Engineer: The target is an archease domain-containing protein from Candidatus Omnitrophota: MKRYEFIEHTADVAVKAYGGSLKELFASAALAMCCVQVSKKGNRPAPALKEAIIKKEEEELEDLLKSWLDELLFYFSSQRLILHRIKALVIKEHALEASVLLEAFDEDFFESKNEIRAVTYNELKVERIRNRWQARIIFDI

The starting antibody Fv, with each chain numbered sequentially, is: VH: EVQLVQSGAEVKKPGASVKVSCKASGYDFTISSIYWVRQAPGQGLEWIGEILVAMGLANFNEKFKSRATLTVDTSTSTAYLELSSLRSEDTAVYYCARELDGYYWGQGTLVTVSS VL: DIQMTQSPSSLSASVGDRVTITCKASQNINNNLAWFQQKPGKAPKGLIRSASTLASGVPSRFSGSGSGTDFTLTISSLQPEDFATYYCQQDYILPLTFGQGTKVEIK

In silico complex, binder last:
């Protein structure tokens, strides 16, 4: 089943992400953001991987989700590193600790789709419906 | 509960191909990657490659790149390893695995290549 | 490719002994190192990730240390169920590579 989908928006990119748990929701949102940012052009040599530890704590789940995505976006904007995979992701009482592997954005093998300027607060919502988590996220491009 | 369940043992002749399946359950298949590792009898572990499920992007150990294919079917939450042009030294137990908040391995699939 | 060299290749020890296994990388891998336990006929089982982080459900007698090129797995008080082969693995650069293994036998 689809873990995220694009939704109609006039000027920016909007997605709705889903998960059976908060961990799965946050992971799906990170993968969705990566797919907004880049697409593959073809196969490539095996990349070098950089591990990053991400720790965040916020009062609301929406702020926590934004903070999580903001950190990943910062790795891309500041160091041209994209998410390869998530090694660990623990979310407990509005605190998050994650270990991720990142790889260099190589223009020979990835194409930049959208240059995300910000993860916005606009209509940002994290909610549980029928034992499934979902989030609406708008990326300013 | 996270589980990876692999297809059964195979006996092949040199030059044939084999396709091993790995069915995932108990988690969202798309949020992790699937690795493939093999172990020849009495030997250590050798990484074959991985597939980043969300993007459908495969990475290979160069040793296998010309003969190995990694695919996924997200509708059945199943990953596949296909290895072609089999030789006797390809006789091994083939494992799928993933890492997310721990390491989860399939039970292994013995592939025997003999004349 | 990054070569991972384990020492010793095998050892014999008694229940209650402190066991130390080392793993050396051919280049700096920061803390990108995992340890696995494998019993005969079974799939490997994850013990440690990121050099020192113990996996859930793994007994506290297991610990990992090191960074850069030199890493250690320690079993503080060997138990009968710890009889197995142990592998280190790096995930700093693809391809992922494993040490050749260390077989721990109980006297």
């Amino acid at each position: 089943m689809k873990r995220y989908e694009f939704i109609e928006h006039t000027a920016d990119v909007a997605v709705k992400a889903y998960g059976g748990s908060l961990k799965e929701l946050f992971a799906s949102a990170a993968l969705a953001m990566c797919c907004v940012q880049v697409s593959k052009k073809g196969n490539r040599p095996a990349p070098a991987l950089k591990e990053a530890i991400i720790k965040k704590e916020e009062e609301e789940l929406e702020d926590l989700l934004k903070s999580w995505l903001d950190e990943l976006l910062f790795y891309f904007s500041s160091q041209r590193l994209i998410l390869h995979r998530i090694k660990a992701l623990v979310i407990k009482e509005h605190a998050l600790e994650a270990s991720v592997l990142l790889e260099a954005f190589d223009e020979d093998f990835f194409e930049s789709k959208n240059e995300i300027r910000a993860v916005t607060y606009n209509e940002l919502k994290v909610e549980r419906i029928r034992n499934r988590w979902q989030a609406r996220i708008i990326f300013d491009i | 509960e996270v589980q990876l369940v692999q297809s059964g043992a195979e006996v092949k002749k040199p030059g044939a191909s084999v396709k091993v399946s790995c069915k995932a359950s108990g988690y969202d298949f798309t949020i992790s990657s699937i690795y493939w590792v093999r172990q020849a009898p009495g030997q250590g572990l050798e990484w074959i490659g991985e597939i980043l499920v969300a993007m459908g992007l495969a990475n290979f150990n160069e040793k296998f790149k010309s003969r190995a294919t990694l695919t996924v079917d997200t509708s059945t939450s199943t990953a596949y390893l296909e290895l072609s042009s089999l030789r006797s030294e390809d006789t091994a137990v083939y494992y799928c695995a993933r890492e997310l908040d721990g390491y989860y391995w399939g039970q292994g699939t013995l592939v025997t290549v003999s004349s | 490719d990054i070569q991972m060299t384990q020492s010793p290749s095998s050892l014999s020890a008694s229940v209650g002994d402190r066991v130390t296994i080392t793993c050396k990388a051919s280049q700096n891998i920061n803390n990108n190192l995992a340890w696995f336990q494998q019993k005969p006929g079974k799939a490997p089982k994850g013990l440690i990730r990121s050099a020192s982080t113990l996996a859930s459900g793994v007994p506290s007698r297991f610990s990992g240390s090191g960074s850069g090129t030199d890493f250690t797995l320690t079993i503080s008080s060997l138990q009968p169920e710890d009889f197995a082969t142990y592998y280190c693995q790096q995930d700093y650069i693809l391809p992922l590579t494993f040490g050749q293994g260390t077989k721990v036998e109980i006297k």

Analyst: All structures and effects here are computed predictions of the interface, not measurements.

Engineer: Is predicted binding worse or better with heavy Ile31Ala?

Analyst: Much worse. Heavy Ile31 rests against Glu24, Ala27 and Leu31 on a target helix, and with alanine the complex has no reliable placement. A methyl group is probably too small to cover that patch.

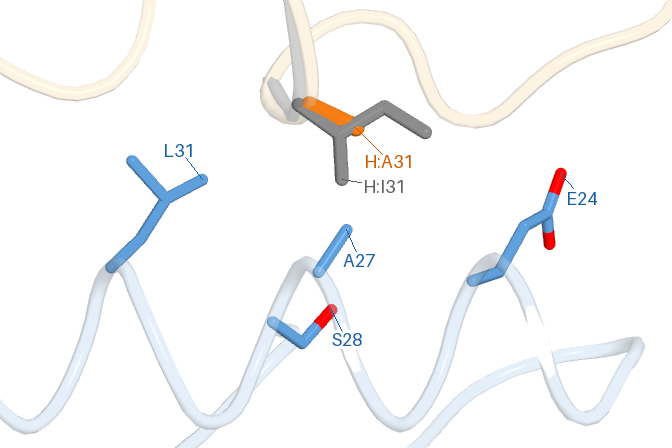
Heavy Ile31Ala is overlaid on the parent's pose near target Glu24, Ala27, Ser28 and Leu31, with the old side chain gray, the new one orange and target residues blue. The close-ups each come from a single predicted structure, whose polar contacts are dashed; the description keeps to bonds found in a majority of the models.

Engineer: How does light Ile93Gln fare against the parent?

Analyst: It is predicted to fare better and becomes the parent. Isoleucine sits against target Ala48, whereas glutamine only grazes the target loop from Pro47 to Leu49, and heavy Met55 loses target Ser39. A polar side chain may suit this loop edge, but the contacts don't explain the gain.

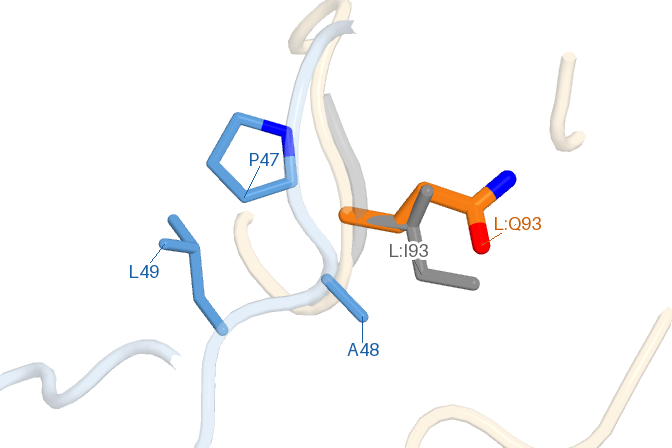
Light Ile93Gln is shown beside target Pro47, Ala48 and Leu49.

Engineer: Does predicted binding go down after heavy Ser33Tyr?

Analyst: Yes, sharply. The serine just brushes target Arg85, and tyrosine leaves the docking uncertain. There may be no room for a ring here.

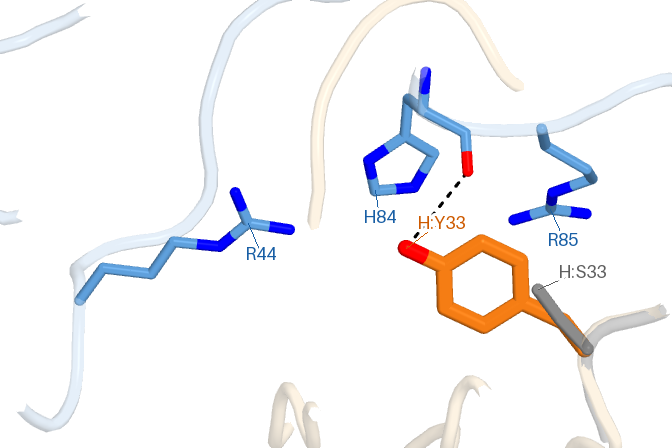
Heavy Ser33Tyr is shown with target Arg44, His84 and Arg85.

Engineer: Is light Arg49Phe + light Leu94Ile worse or better?

Analyst: Far worse in the prediction, with no dependable binding arrangement. In the parent, framework residue light Arg49 skims target Glu51, Ala88 and Ser99. Light Leu94 lies against target Ala46, Pro47 and Leu49, with a backbone hydrogen bond to Pro47. Either removing the charge or branching the side chain closer to the backbone could be responsible.

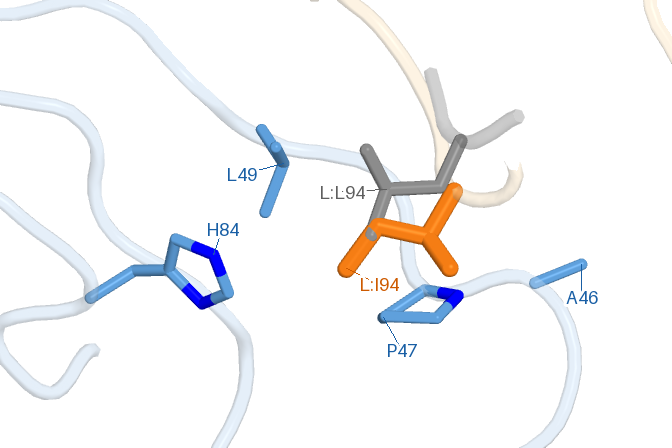
Light Leu94Ile is shown with target Ala46, Pro47, Leu49 and His84.

Engineer: How does heavy Leu52Phe compare with the parent?

Analyst: It is predicted to fare much worse. Leucine leans on target His84. Phenylalanine instead meets target Leu31, which heavy Ile31 stops touching. The larger ring seems to fit poorly where leucine sat, despite being hydrophobic too.

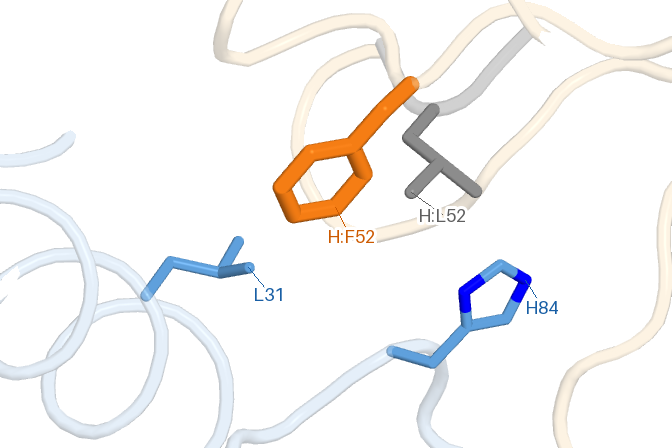
Heavy Leu52Phe is shown with target Leu31 and His84.

Engineer: Does binding drop with heavy Glu99Asp + light Gln93Asn?

Analyst: Yes, the predicted drop is large. Heavy Asp99 keeps the salt bridge to target Arg85, but loses glutamate's backbone hydrogen bond there and its contact with target Lys87. Light Asn93 gains a hydrogen bond to the target Leu49 backbone, yet light Tyr92 and Leu94 lose their backbone bonds to that loop, and light Ser50 releases target Glu51. Both side chains are shorter, and either might unsettle the fit.

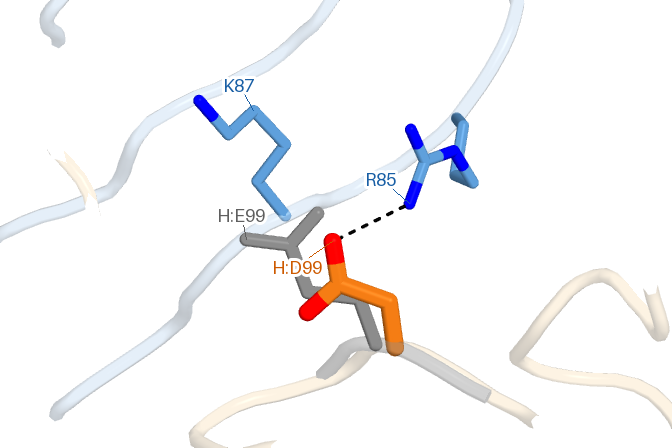
Heavy Glu99Asp is shown with target Arg85 and Lys87.

Engineer: Is binding worse or better with heavy Leu57Ile + heavy Asp101Asn?

Analyst: Better, as modelled, and both carry forward. Heavy Ile57 keeps target Lys40 and trades target Phe110 for Phe109. Heavy Asn101 gives up the salt bridge to target Lys23 but retains hydrogen bonds to the backbone of target Lys87 and Leu89, which need no charge. Heavy Glu99 gains a salt bridge to target Lys87, heavy Met55 reaches target Val38, and heavy Asp28 no longer sits close to the like charge of target Glu24. Neither substitution can be credited alone.

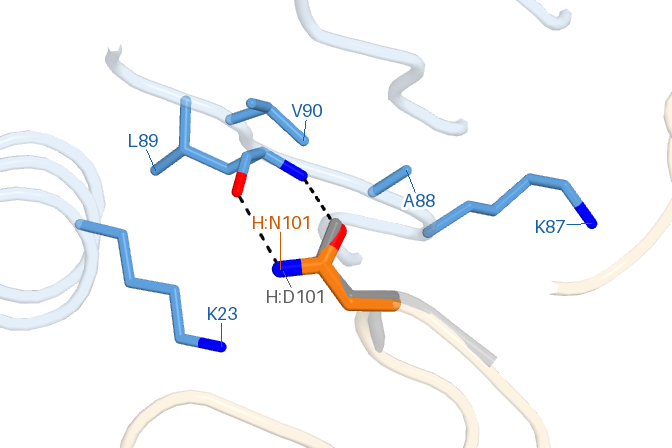
Heavy Asp101Asn is shown with target Lys23, Lys87, Ala88 and Leu89.

Engineer: How does heavy Ile31Glu fare?

Analyst: Far worse than the parent, by prediction. Isoleucine's packing against the target helix gives way to a negative charge near target Glu24, and the new contacts with target Val38 and Lys87 disappear. Together with the alanine result, this suggests the position needs nonpolar bulk, with repulsion an added cost here.

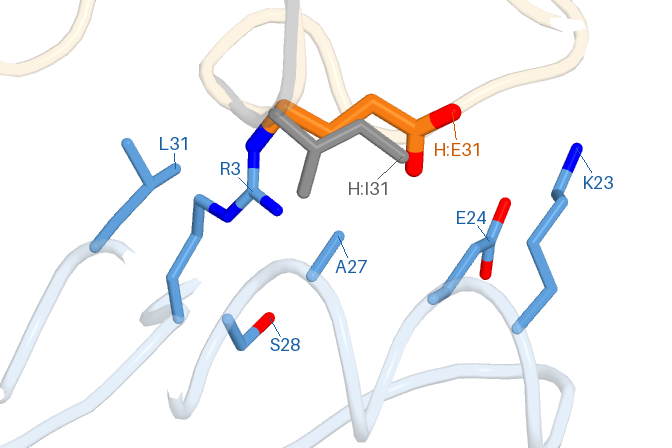
Heavy Ile31Glu is shown with target Glu24, Ala27, Ser28 and Leu31.

Engineer: Does binding fall after heavy Asn101Ile + light Gln93Phe?

Analyst: Yes, steeply in the prediction, which finds no convincing placement. In the parent, heavy Asn101 hydrogen-bonds to the backbone of a target strand, and light Gln93 contacts target Ala48. Neither new side chain can form hydrogen bonds, which may matter, but their effects can't be separated.

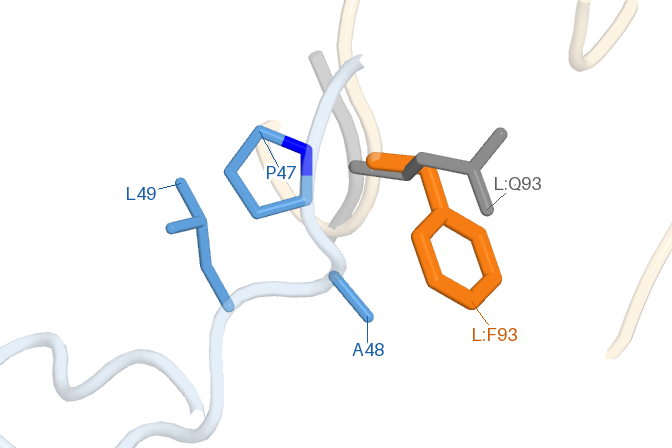
Light Gln93Phe is overlaid on the parent's pose beside target Pro47, Ala48 and Leu49.

Engineer: Is heavy Thr30Ile worse or better?

Analyst: Neither; predicted binding is about unchanged, so the parent stays. Threonine grazes target Arg3 and Leu31, isoleucine grazes only Leu31, and light Leu94 slips off target Ala46. This position seems too peripheral for extra hydrophobicity to pay.

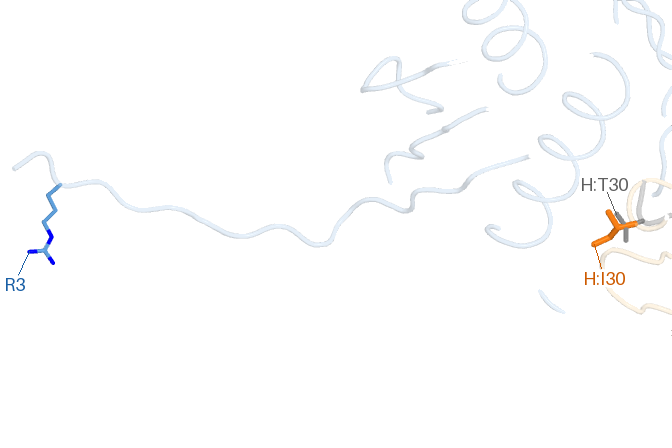
Heavy Thr30Ile is shown with target Arg3.

Engineer: How does heavy Leu100Phe + light Tyr92Leu compare?

Analyst: It is predicted to fare better and becomes the parent. Heavy Leu100 contacts target Ile86 and Ala88, while phenylalanine spans target Lys23, Ala27, Ile86 and Leu89, plausibly filling the space between helix and strand. Light Leu92 loses tyrosine's backbone bond to target Leu49 and makes only glancing contacts. Light Asn30 replaces light Ser50 as a partner of target Glu51, heavy Ile57 adds target Phe110, and heavy Ile31 shifts from target Leu31 to Ser28. The ring is an appealing explanation, but no design isolates it.

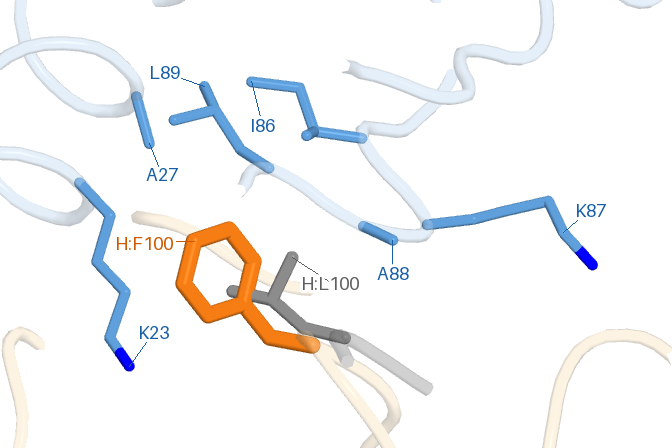
Heavy Leu100Phe is shown with target Lys23, Ala27, Ile86, Ala88 and Leu89.

Engineer: Does binding decline with heavy Ile57Phe + light Leu92Gln?

Analyst: Yes, heavily, as computed. Heavy Phe57 keeps target Lys40 and Phe110 but exchanges Phe109 for Ser39. Light Gln92 only skims target Leu49, losing leucine's faint contacts with target Glu51 and Leu101. Heavy Met55 gains target Cys34 and Cys35, but heavy Glu99 and light Asp91 each lose a bond to target Lys87, and light Asn30 releases target Glu51. Either substitution might shift the antibody enough to disturb those polar links.

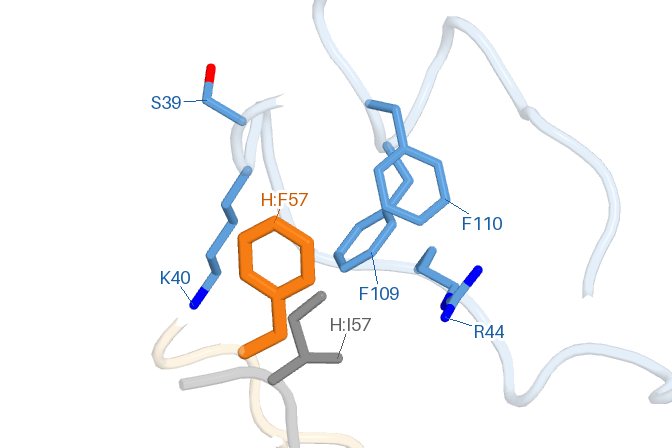
Heavy Ile57Phe is shown with target Ser39, Lys40, Phe109 and Phe110.

Engineer: Is heavy Asp28Leu + light Gln93Met worse or better?

Analyst: Neither; the prediction is about level, and the parent stays. Heavy position 28 swaps a hydrogen bond to target Ser28 for a backbone bond to target Glu24. In this parent, light Gln93 touches target Leu49 and hydrogen-bonds to its backbone, while methionine makes no lasting contact. Those parental bonds may be dispensable, or the effects may cancel.

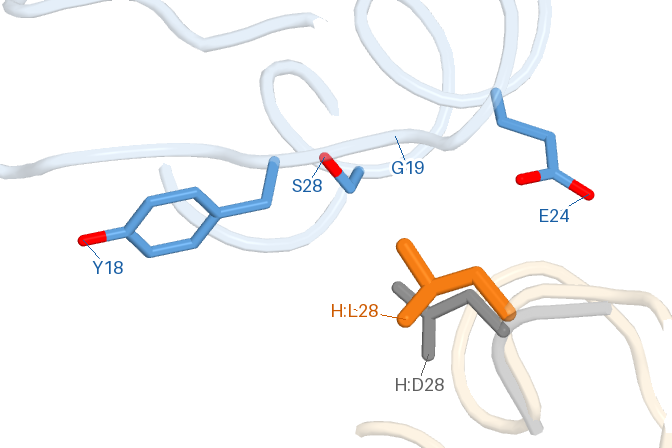
Heavy Asp28Leu is shown with target Glu24 and Ser28.

Engineer: How does heavy Asn59Ser fare against the parent?

Analyst: About equally in the prediction, so it isn't kept. Serine preserves the hydrogen bond to target Arg44 and adds contact with target Ala46, while heavy Glu99 loses its salt bridge to target Lys87. Either small polar side chain appears to serve.

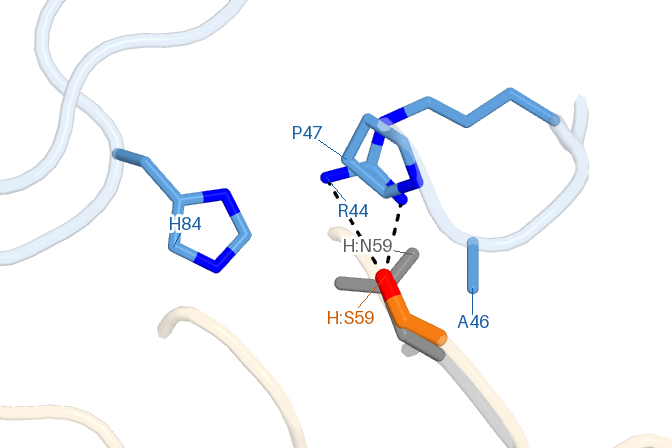
Heavy Asn59Ser is shown with target Arg44 and Ala46.

Engineer: Which design is best overall?

Analyst: The one carrying heavy Leu57Ile + heavy Leu100Phe + heavy Asp101Asn + light Tyr92Leu + light Ile93Gln. It is predicted to bind far better than the start, with a confidently modelled interface.

Its sequence is: VH: EVQLVQSGAEVKKPGASVKVSCKASGYDFTISSIYWVRQAPGQGLEWIGEILVAMGIANFNEKFKSRATLTVDTSTSTAYLELSSLRSEDTAVYYCAREFNGYYWGQGTLVTVSS VL: DIQMTQSPSSLSASVGDRVTITCKASQNINNNLAWFQQKPGKAPKGLIRSASTLASGVPSRFSGSGSGTDFTLTISSLQPEDFATYYCQQDLQLPLTFGQGTKVEIK

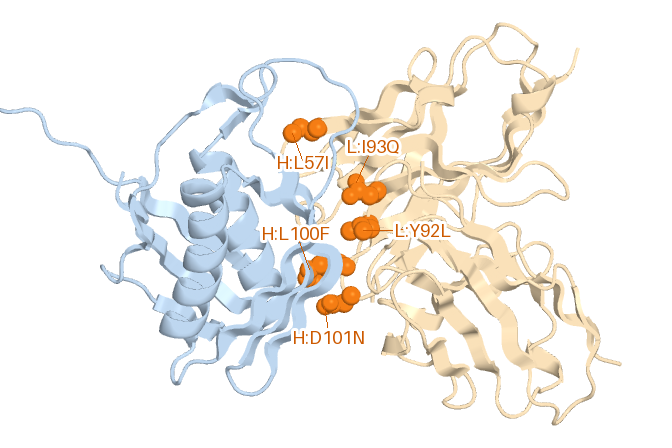
The final complex shows the target in pale blue and the binder in pale orange, with side chains that differ from the start as orange spheres.

Engineer: What does this target want from a binder?

Analyst: The predictions favor well-fitted hydrophobic side chains: heavy Ile31 on the target helix, heavy Leu52 at target His84, and heavy Phe100 between helix and strand. Heavy Ile57 covers target Lys40, Phe109 and Phe110, and light Leu94 covers target Ala46 and Leu49.

They also favor acids, heavy Glu99 and light Asp91, facing the target's basic Arg85 and Lys87 strand. Polar partners complete the interface: heavy Asn101 for that strand's backbone, heavy Glu50 for target His84, heavy Asn59 or serine for target Arg44, and light Asn30 and Asn32 for target Glu51. Light 93 does better with glutamine than isoleucine. The preferences at heavy 57, 99, 100 and 101 and light 94 rest on paired substitutions, so they are less certain.

The clearest things to avoid are a tiny or acidic side chain at heavy 31 and aromatic rings at heavy 33 or 52.